Scientist: The target is a bacterial nucleoside 2-deoxyribosyltransferase, with this sequence: MAKIYVASSWRNSYQQDVVSFLRNEGHEVYDFTHPNGDMSYGFSWSSIDPNWKNWSTQQYKEALNHPIAQKGFDLDFNAMKWADVCVMVLPCGRSANTEAGWMKGAGKRVMVYSPKKEEPELMYKIYDFISDSMFRINDEINRV

The starting binder is this nanobody: EVQLVESGGGLVQAGGSLRLSCVASGIIVENNYMAWYRQPPGNERDWVATIFRSLISYADSVKGRFTVSRDNAKNTLYLQMNSLEPEDTATYYCWDRKNKIWGQGTLVTVSS

Where do they meet?

Colleague: Mostly along the target's helices, at Y14, D17, V18, S20, F21, N24, E25, M134, F135 and R136, with strand residue Y113 and loop residues S13, D132 and S133 alongside. The nanobody's CDR2 supplies most of the contacts, joined by Y33 in CDR1, R97 in CDR3 and K63 in the framework. Numbering runs sequentially along each chain and follows no antibody scheme. All the structures and binding effects here are computed, not measured.

Scientist: The first trial is F52→K, in the binder's CDR2. How does it fare?

Colleague: It is predicted to weaken binding, so the starting design remains the running best. Phenylalanine lies against target S20, F21 and F135, whereas lysine keeps only F135. A flexible, charged chain is probably a poor substitute for a flat ring beside those aromatic residues.

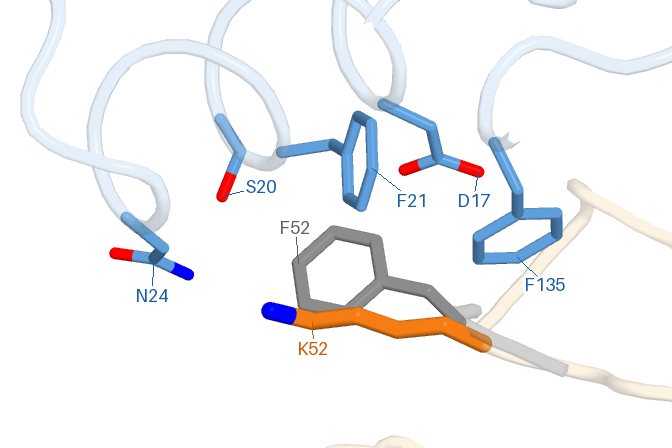
F52→K, with the old side chain in gray, the new one in orange, and target residues including S20, F21 and F135 in blue. Throughout, dashed lines are the polar contacts of just the one model drawn; the text goes by what most predictions agree on, which may be fewer bonds.

Scientist: What about Y33→P/S54→T/L55→F/I56→R, spanning CDR1 and CDR2?

Colleague: That combination is far inferior by the score and is dropped. Beforehand, binder Y33 touches target F21 and F135, S54 hydrogen bonds to target D17, L55 sits in a largely hydrophobic patch, and I56 only grazes the surface. The variant cannot be placed reliably, so there are no new contacts to compare, and no single swap can be blamed.

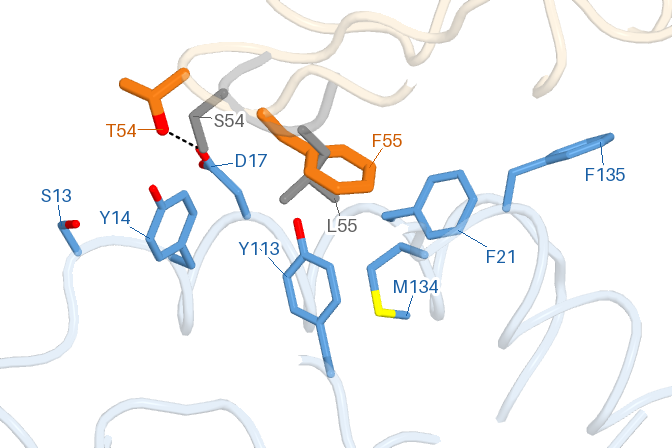
L55→F and S54→T, shown with target Y14, D17, F21, Y113, M134 and F135.

Scientist: And L55→Y alone, in CDR2?

Colleague: It is expected to reduce affinity greatly, so leucine stays. That leucine nestles among target D17, V18, F21, Y113, M134 and F135. With tyrosine, no dependable binding arrangement emerges. My inference is that this pocket cannot accommodate a larger, rigid ring with a polar tip.

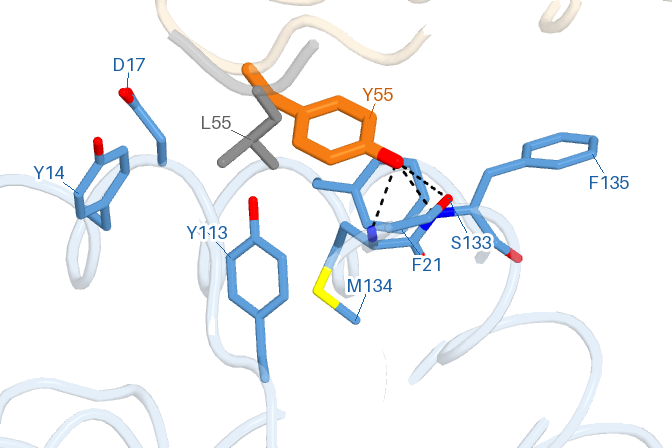
L55→Y amid target D17, F21, Y113, M134 and F135.

Scientist: What happens next door, with S54→V?

Colleague: Predicted binding is essentially unchanged, and serine is retained. Valine gives up the side-chain hydrogen bond to target D17 but rests against that residue, keeping the backbone hydrogen bond to it and the contact with target Y14. Binder F52 and L55 also lose touch with target F135. The added packing may offset these losses.

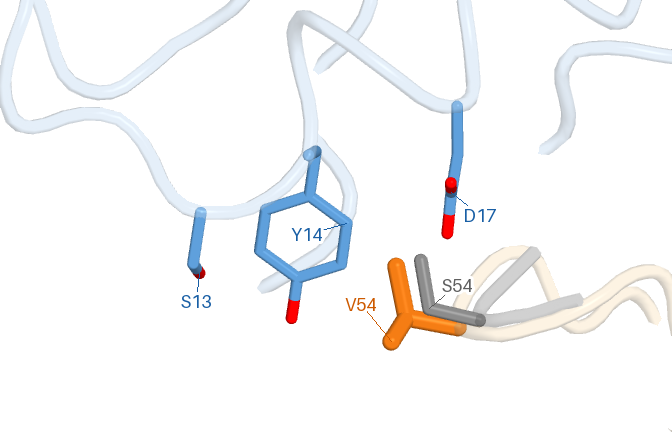
S54→V beside target S13, Y14 and D17.

Scientist: How does Y33→L do in CDR1?

Colleague: It is far superior by the score and becomes the running best. Tyrosine contacts target F21 and F135, while leucine touches only F135, so the contacts alone do not explain the gain. Possibly a smaller side chain lets the neighbouring loop settle more comfortably.

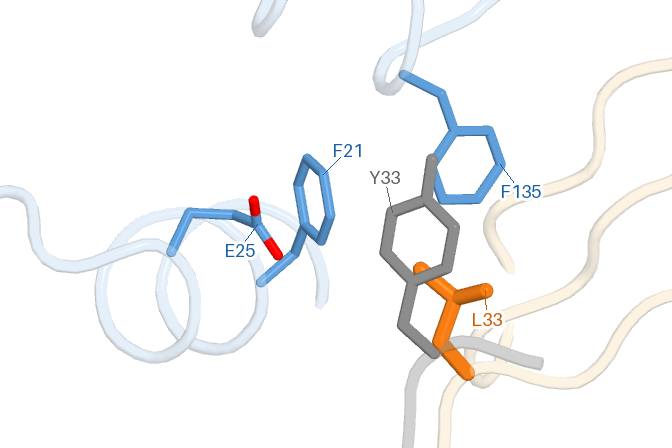
Y33→L near target F21, E25 and F135.

Scientist: With L33 in place, what does S57→D do in CDR2?

Colleague: This swap is predicted to strengthen binding and is carried forward. Aspartate preserves serine's hydrogen bond to target S133 and its contact with F135, then adds packing against S133 and a salt bridge to target R136. It also brings a negative charge close to target D132, but the attraction to arginine seems to outweigh that repulsion.

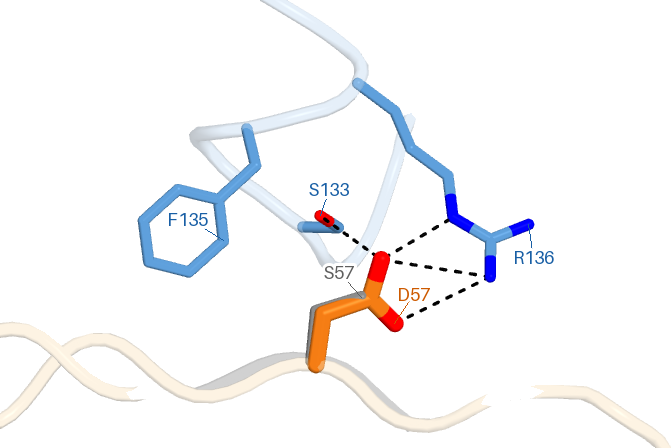
S57→D with target S133, F135 and R136.

Scientist: The running best now carries L33 and D57. What does S54→Y do to it?

Colleague: Expected affinity is sharply reduced, and the swap is discarded. The backbone hydrogen bond to target D17 survives, but the side-chain bond and the contact with target Y14 disappear. Valine loses the same hydrogen bond at no evident cost, which suggests that the trouble is tyrosine's bulk and the lost fit against Y14.

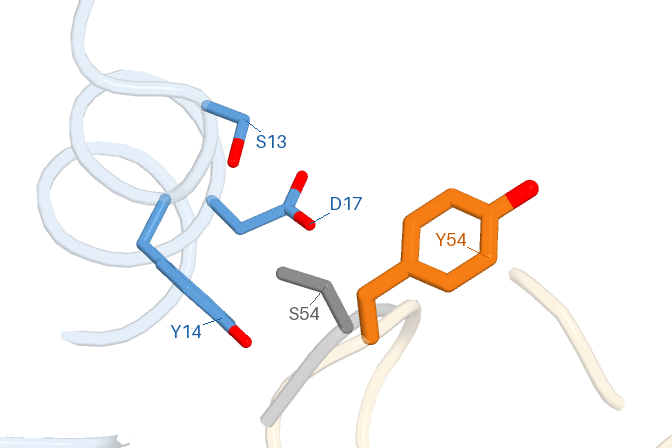
S54→Y alongside target S13, Y14 and D17.

Scientist: How about L55→M?

Colleague: By the score it is greatly inferior, so L55 remains. Methionine reaches most of leucine's partners but misses target V18. Elsewhere, binder S54 leaves target Y14, and binder K63 loses its salt bridge to target D132 and approaches the like-charged R136. Binder D57 does move away from D132. A longer, unbranched chain may therefore shift the whole interface, even though it is hydrophobic.

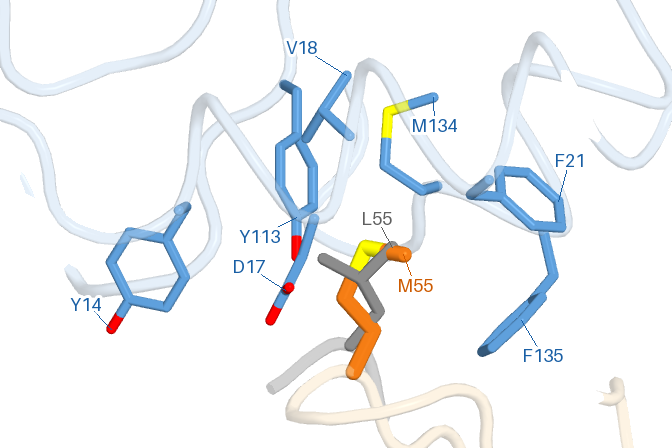
L55→M among target D17, V18, F21, Y113, M134 and F135.

Scientist: And L55→S?

Colleague: The prediction is much weaker binding, leaving the running best as it is. The variant has no trustworthy placement on the target. Serine is small and polar, so it presumably leaves empty the space that leucine fills between target V18, F21, Y113 and M134.

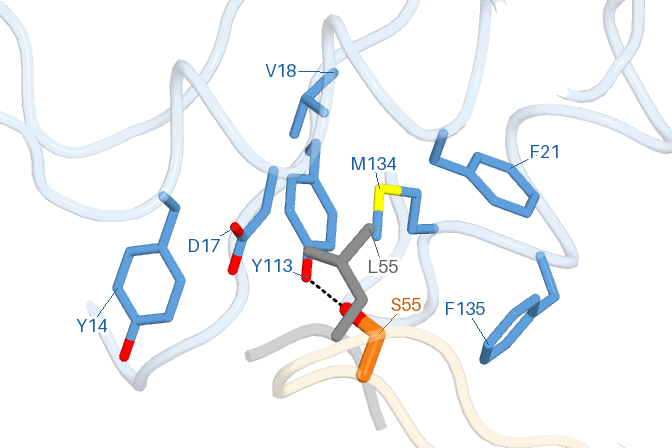
L55→S with target V18, F21, Y113, M134 and F135.

Scientist: What comes of T50→F/F52→T/L55→I/D57→Y, all in CDR2?

Colleague: Together they are expected to reduce affinity severely, and none is kept. All four original residues touch target F135, and binder D57 also pairs with target R136. The new contacts are unknown because the modelled complex is uncertain. Redistributing bulk around F135 and removing the acid could both matter, but this trial cannot separate the effects.

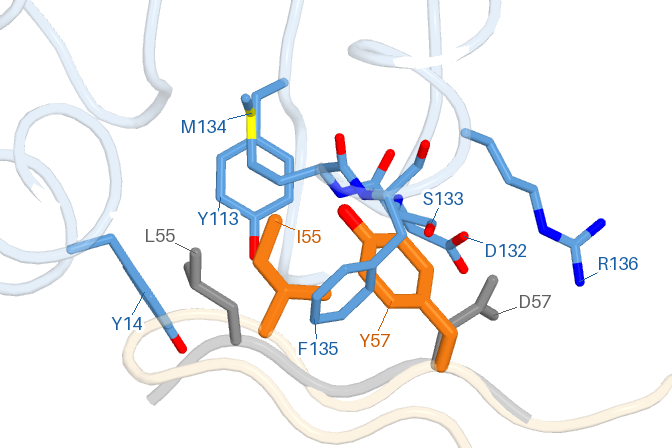
L55→I and D57→Y, laid onto the earlier design's pose, with target Y113, S133, M134, F135 and R136.

Scientist: What about N32→H/L33→Q/F52→Y/I56→V, across CDR1 and CDR2?

Colleague: This set is expected to enhance affinity, and all four swaps enter the running best. Binder Q33 still touches target F135 and adds a hydrogen bond to target E25. Binder Y52 keeps the ring contacts with target S20, F21 and F135 while gaining hydrogen bonds to S20 and N24. Position 32 makes no lasting contact before or after, and position 56 only brushes the target. Adding polar bonds while preserving packing is a plausible explanation, though no swap can be credited individually.

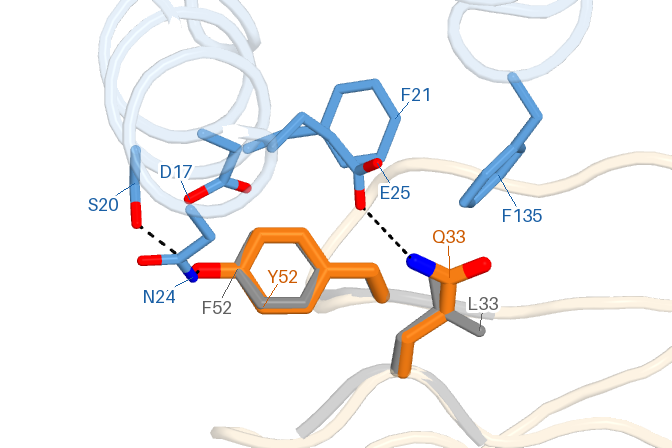
F52→Y and L33→Q with target S20, F21, N24, E25 and F135.

Scientist: Over in CDR3, what does R97→K do?

Colleague: The two designs are about level by the score, and arginine stays. Either side chain forms a salt bridge with target E25, suggesting that the positive charge matters more here than the shape of the group carrying it.

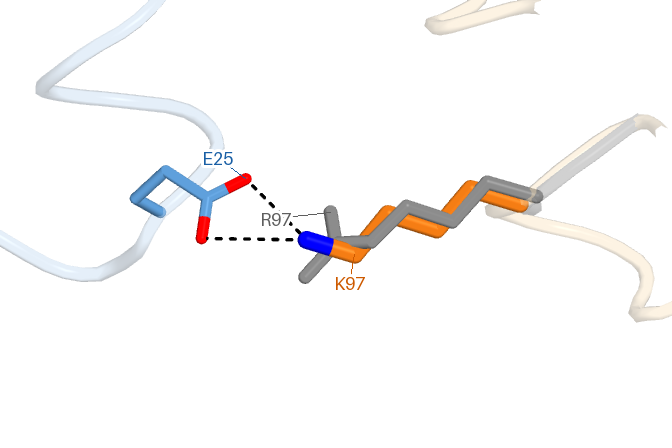
R97→K beside target E25.

Scientist: How does L55→I fare by itself?

Colleague: It is predicted to weaken binding greatly and is set aside. Isoleucine keeps leucine's other partners but no longer reaches target Y113. Binder Q33 also loses its hydrogen bond to target E25, Y52 loses contact with target F135, and D57 moves away from target D132. The two side chains are the same size, so branching nearer the backbone probably changes how the loop sits.

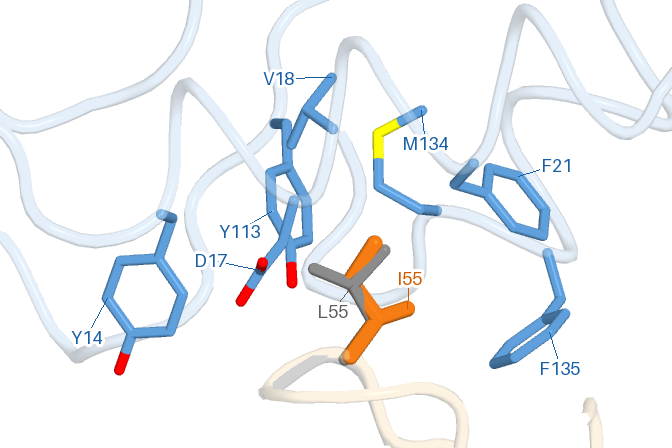
L55→I amid target V18, F21, Y113, M134 and F135.

Scientist: And the CDR2 combination R53→E/S54→Y/L55→V/Y58→N?

Colleague: It comes out far inferior by the score and is not adopted. In the running best, R53 forms a salt bridge with target D17, S54 hydrogen bonds to that same residue, L55 fills the pocket, and Y58 makes a backbone hydrogen bond to target R136. No convincing complex emerges for the variant. Glutamate may repel D17, valine may underfill the pocket, and S54→Y is already unfavorable alone, but their shares are unknown.

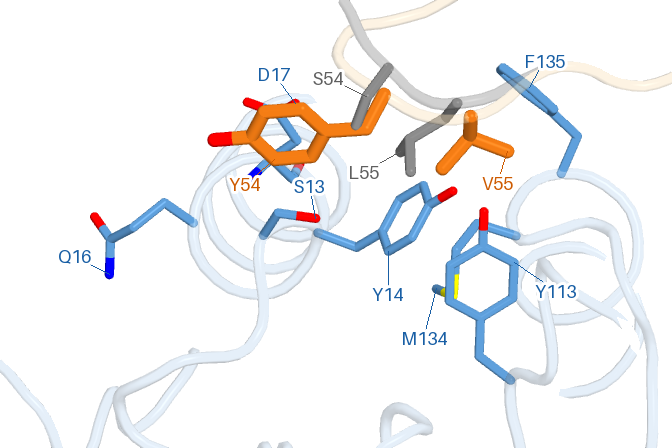
L55→V and S54→Y, superimposed on the earlier design's pose, with target Y14, D17, Y113, M134 and F135.

Scientist: What does R53→K do?

Colleague: Expected affinity stays about the same, so R53 is retained. Lysine still lies against target D17 but lacks arginine's salt bridge, and binder Q33 loses its hydrogen bond to target E25. Neither bond appears decisive in this setting, perhaps because water competes for these polar groups.

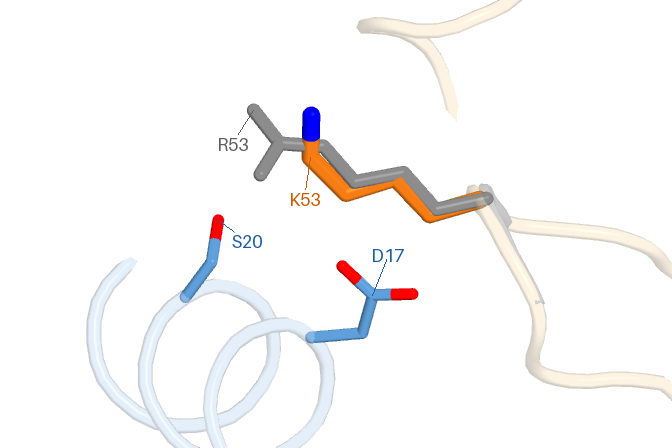
R53→K near target D17 and S20.

Scientist: And L55→K?

Colleague: Binding is predicted to weaken sharply, and leucine keeps its place. The variant cannot be positioned with any certainty. Lysine would bring a charge among target V18, M134 and F135, and shedding its surrounding water to enter that nonpolar space is probably costly.

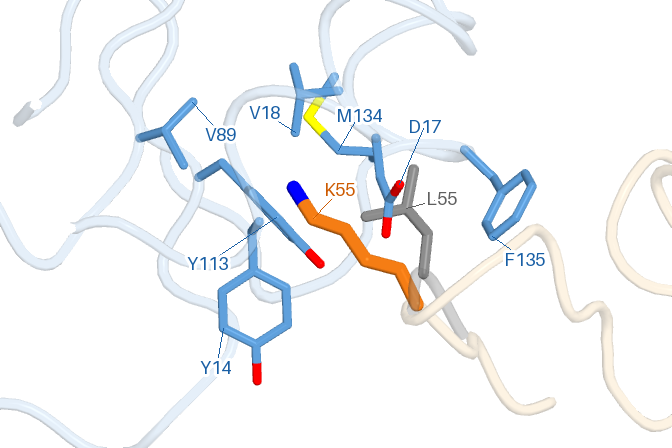
L55→K, laid onto the earlier design's pose, with target D17, V18, V89, Y113, M134 and F135.

Scientist: Which design is best overall?

Colleague: It is the one carrying N32→H/Y33→Q/F52→Y/I56→V/S57→D, with position 33 changed by way of leucine. It is far superior to the start by the score, and its interface is modelled with confidence.

Its sequence is: EVQLVESGGGLVQAGGSLRLSCVASGIIVENHQMAWYRQPPGNERDWVATIYRSLVDYADSVKGRFTVSRDNAKNTLYLQMNSLEPEDTATYYCWDRKNKIWGQGTLVTVSS

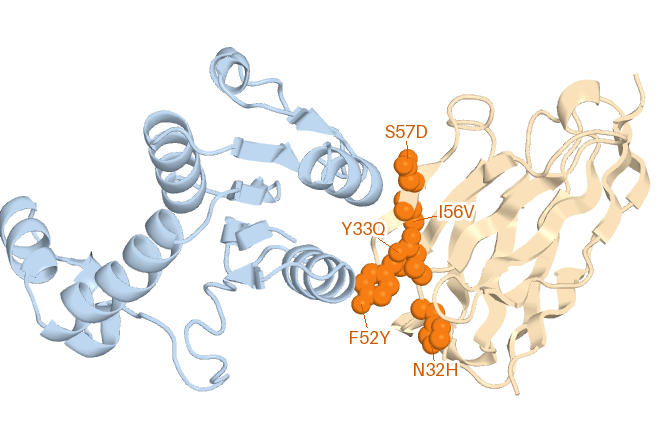
The whole final complex, with the target in pale blue, the binder in pale orange, and side chains that differ from the start as orange spheres.

Scientist: So what does this target want from a binder?

Colleague: Above all, the predictions favor leucine at binder position 55, seated among target V18, F21, Y113, M134 and F135. Even isoleucine and methionine fall far short. Around it, they favor an aromatic ring at 52, a small side chain such as serine or valine at 54, and aspartate at 57 facing target R136. At 33, leucine is preferred to tyrosine, and glutamine does well in a combination that includes Y52, where both add hydrogen bonds to the target helix.

Binder T50 against target F135, Y58 bonded to target R136, and K63 paired with target D132 complete the modelled interface, though none is varied alone. Positions 53 and 97 face target D17 and E25 and accept either arginine or lysine. The predictions argue against replacing L55, putting a large ring at 54, or exchanging the ring at 52 for lysine. They favor keeping that close hydrophobic fit and adding complementary polar contacts around its edge.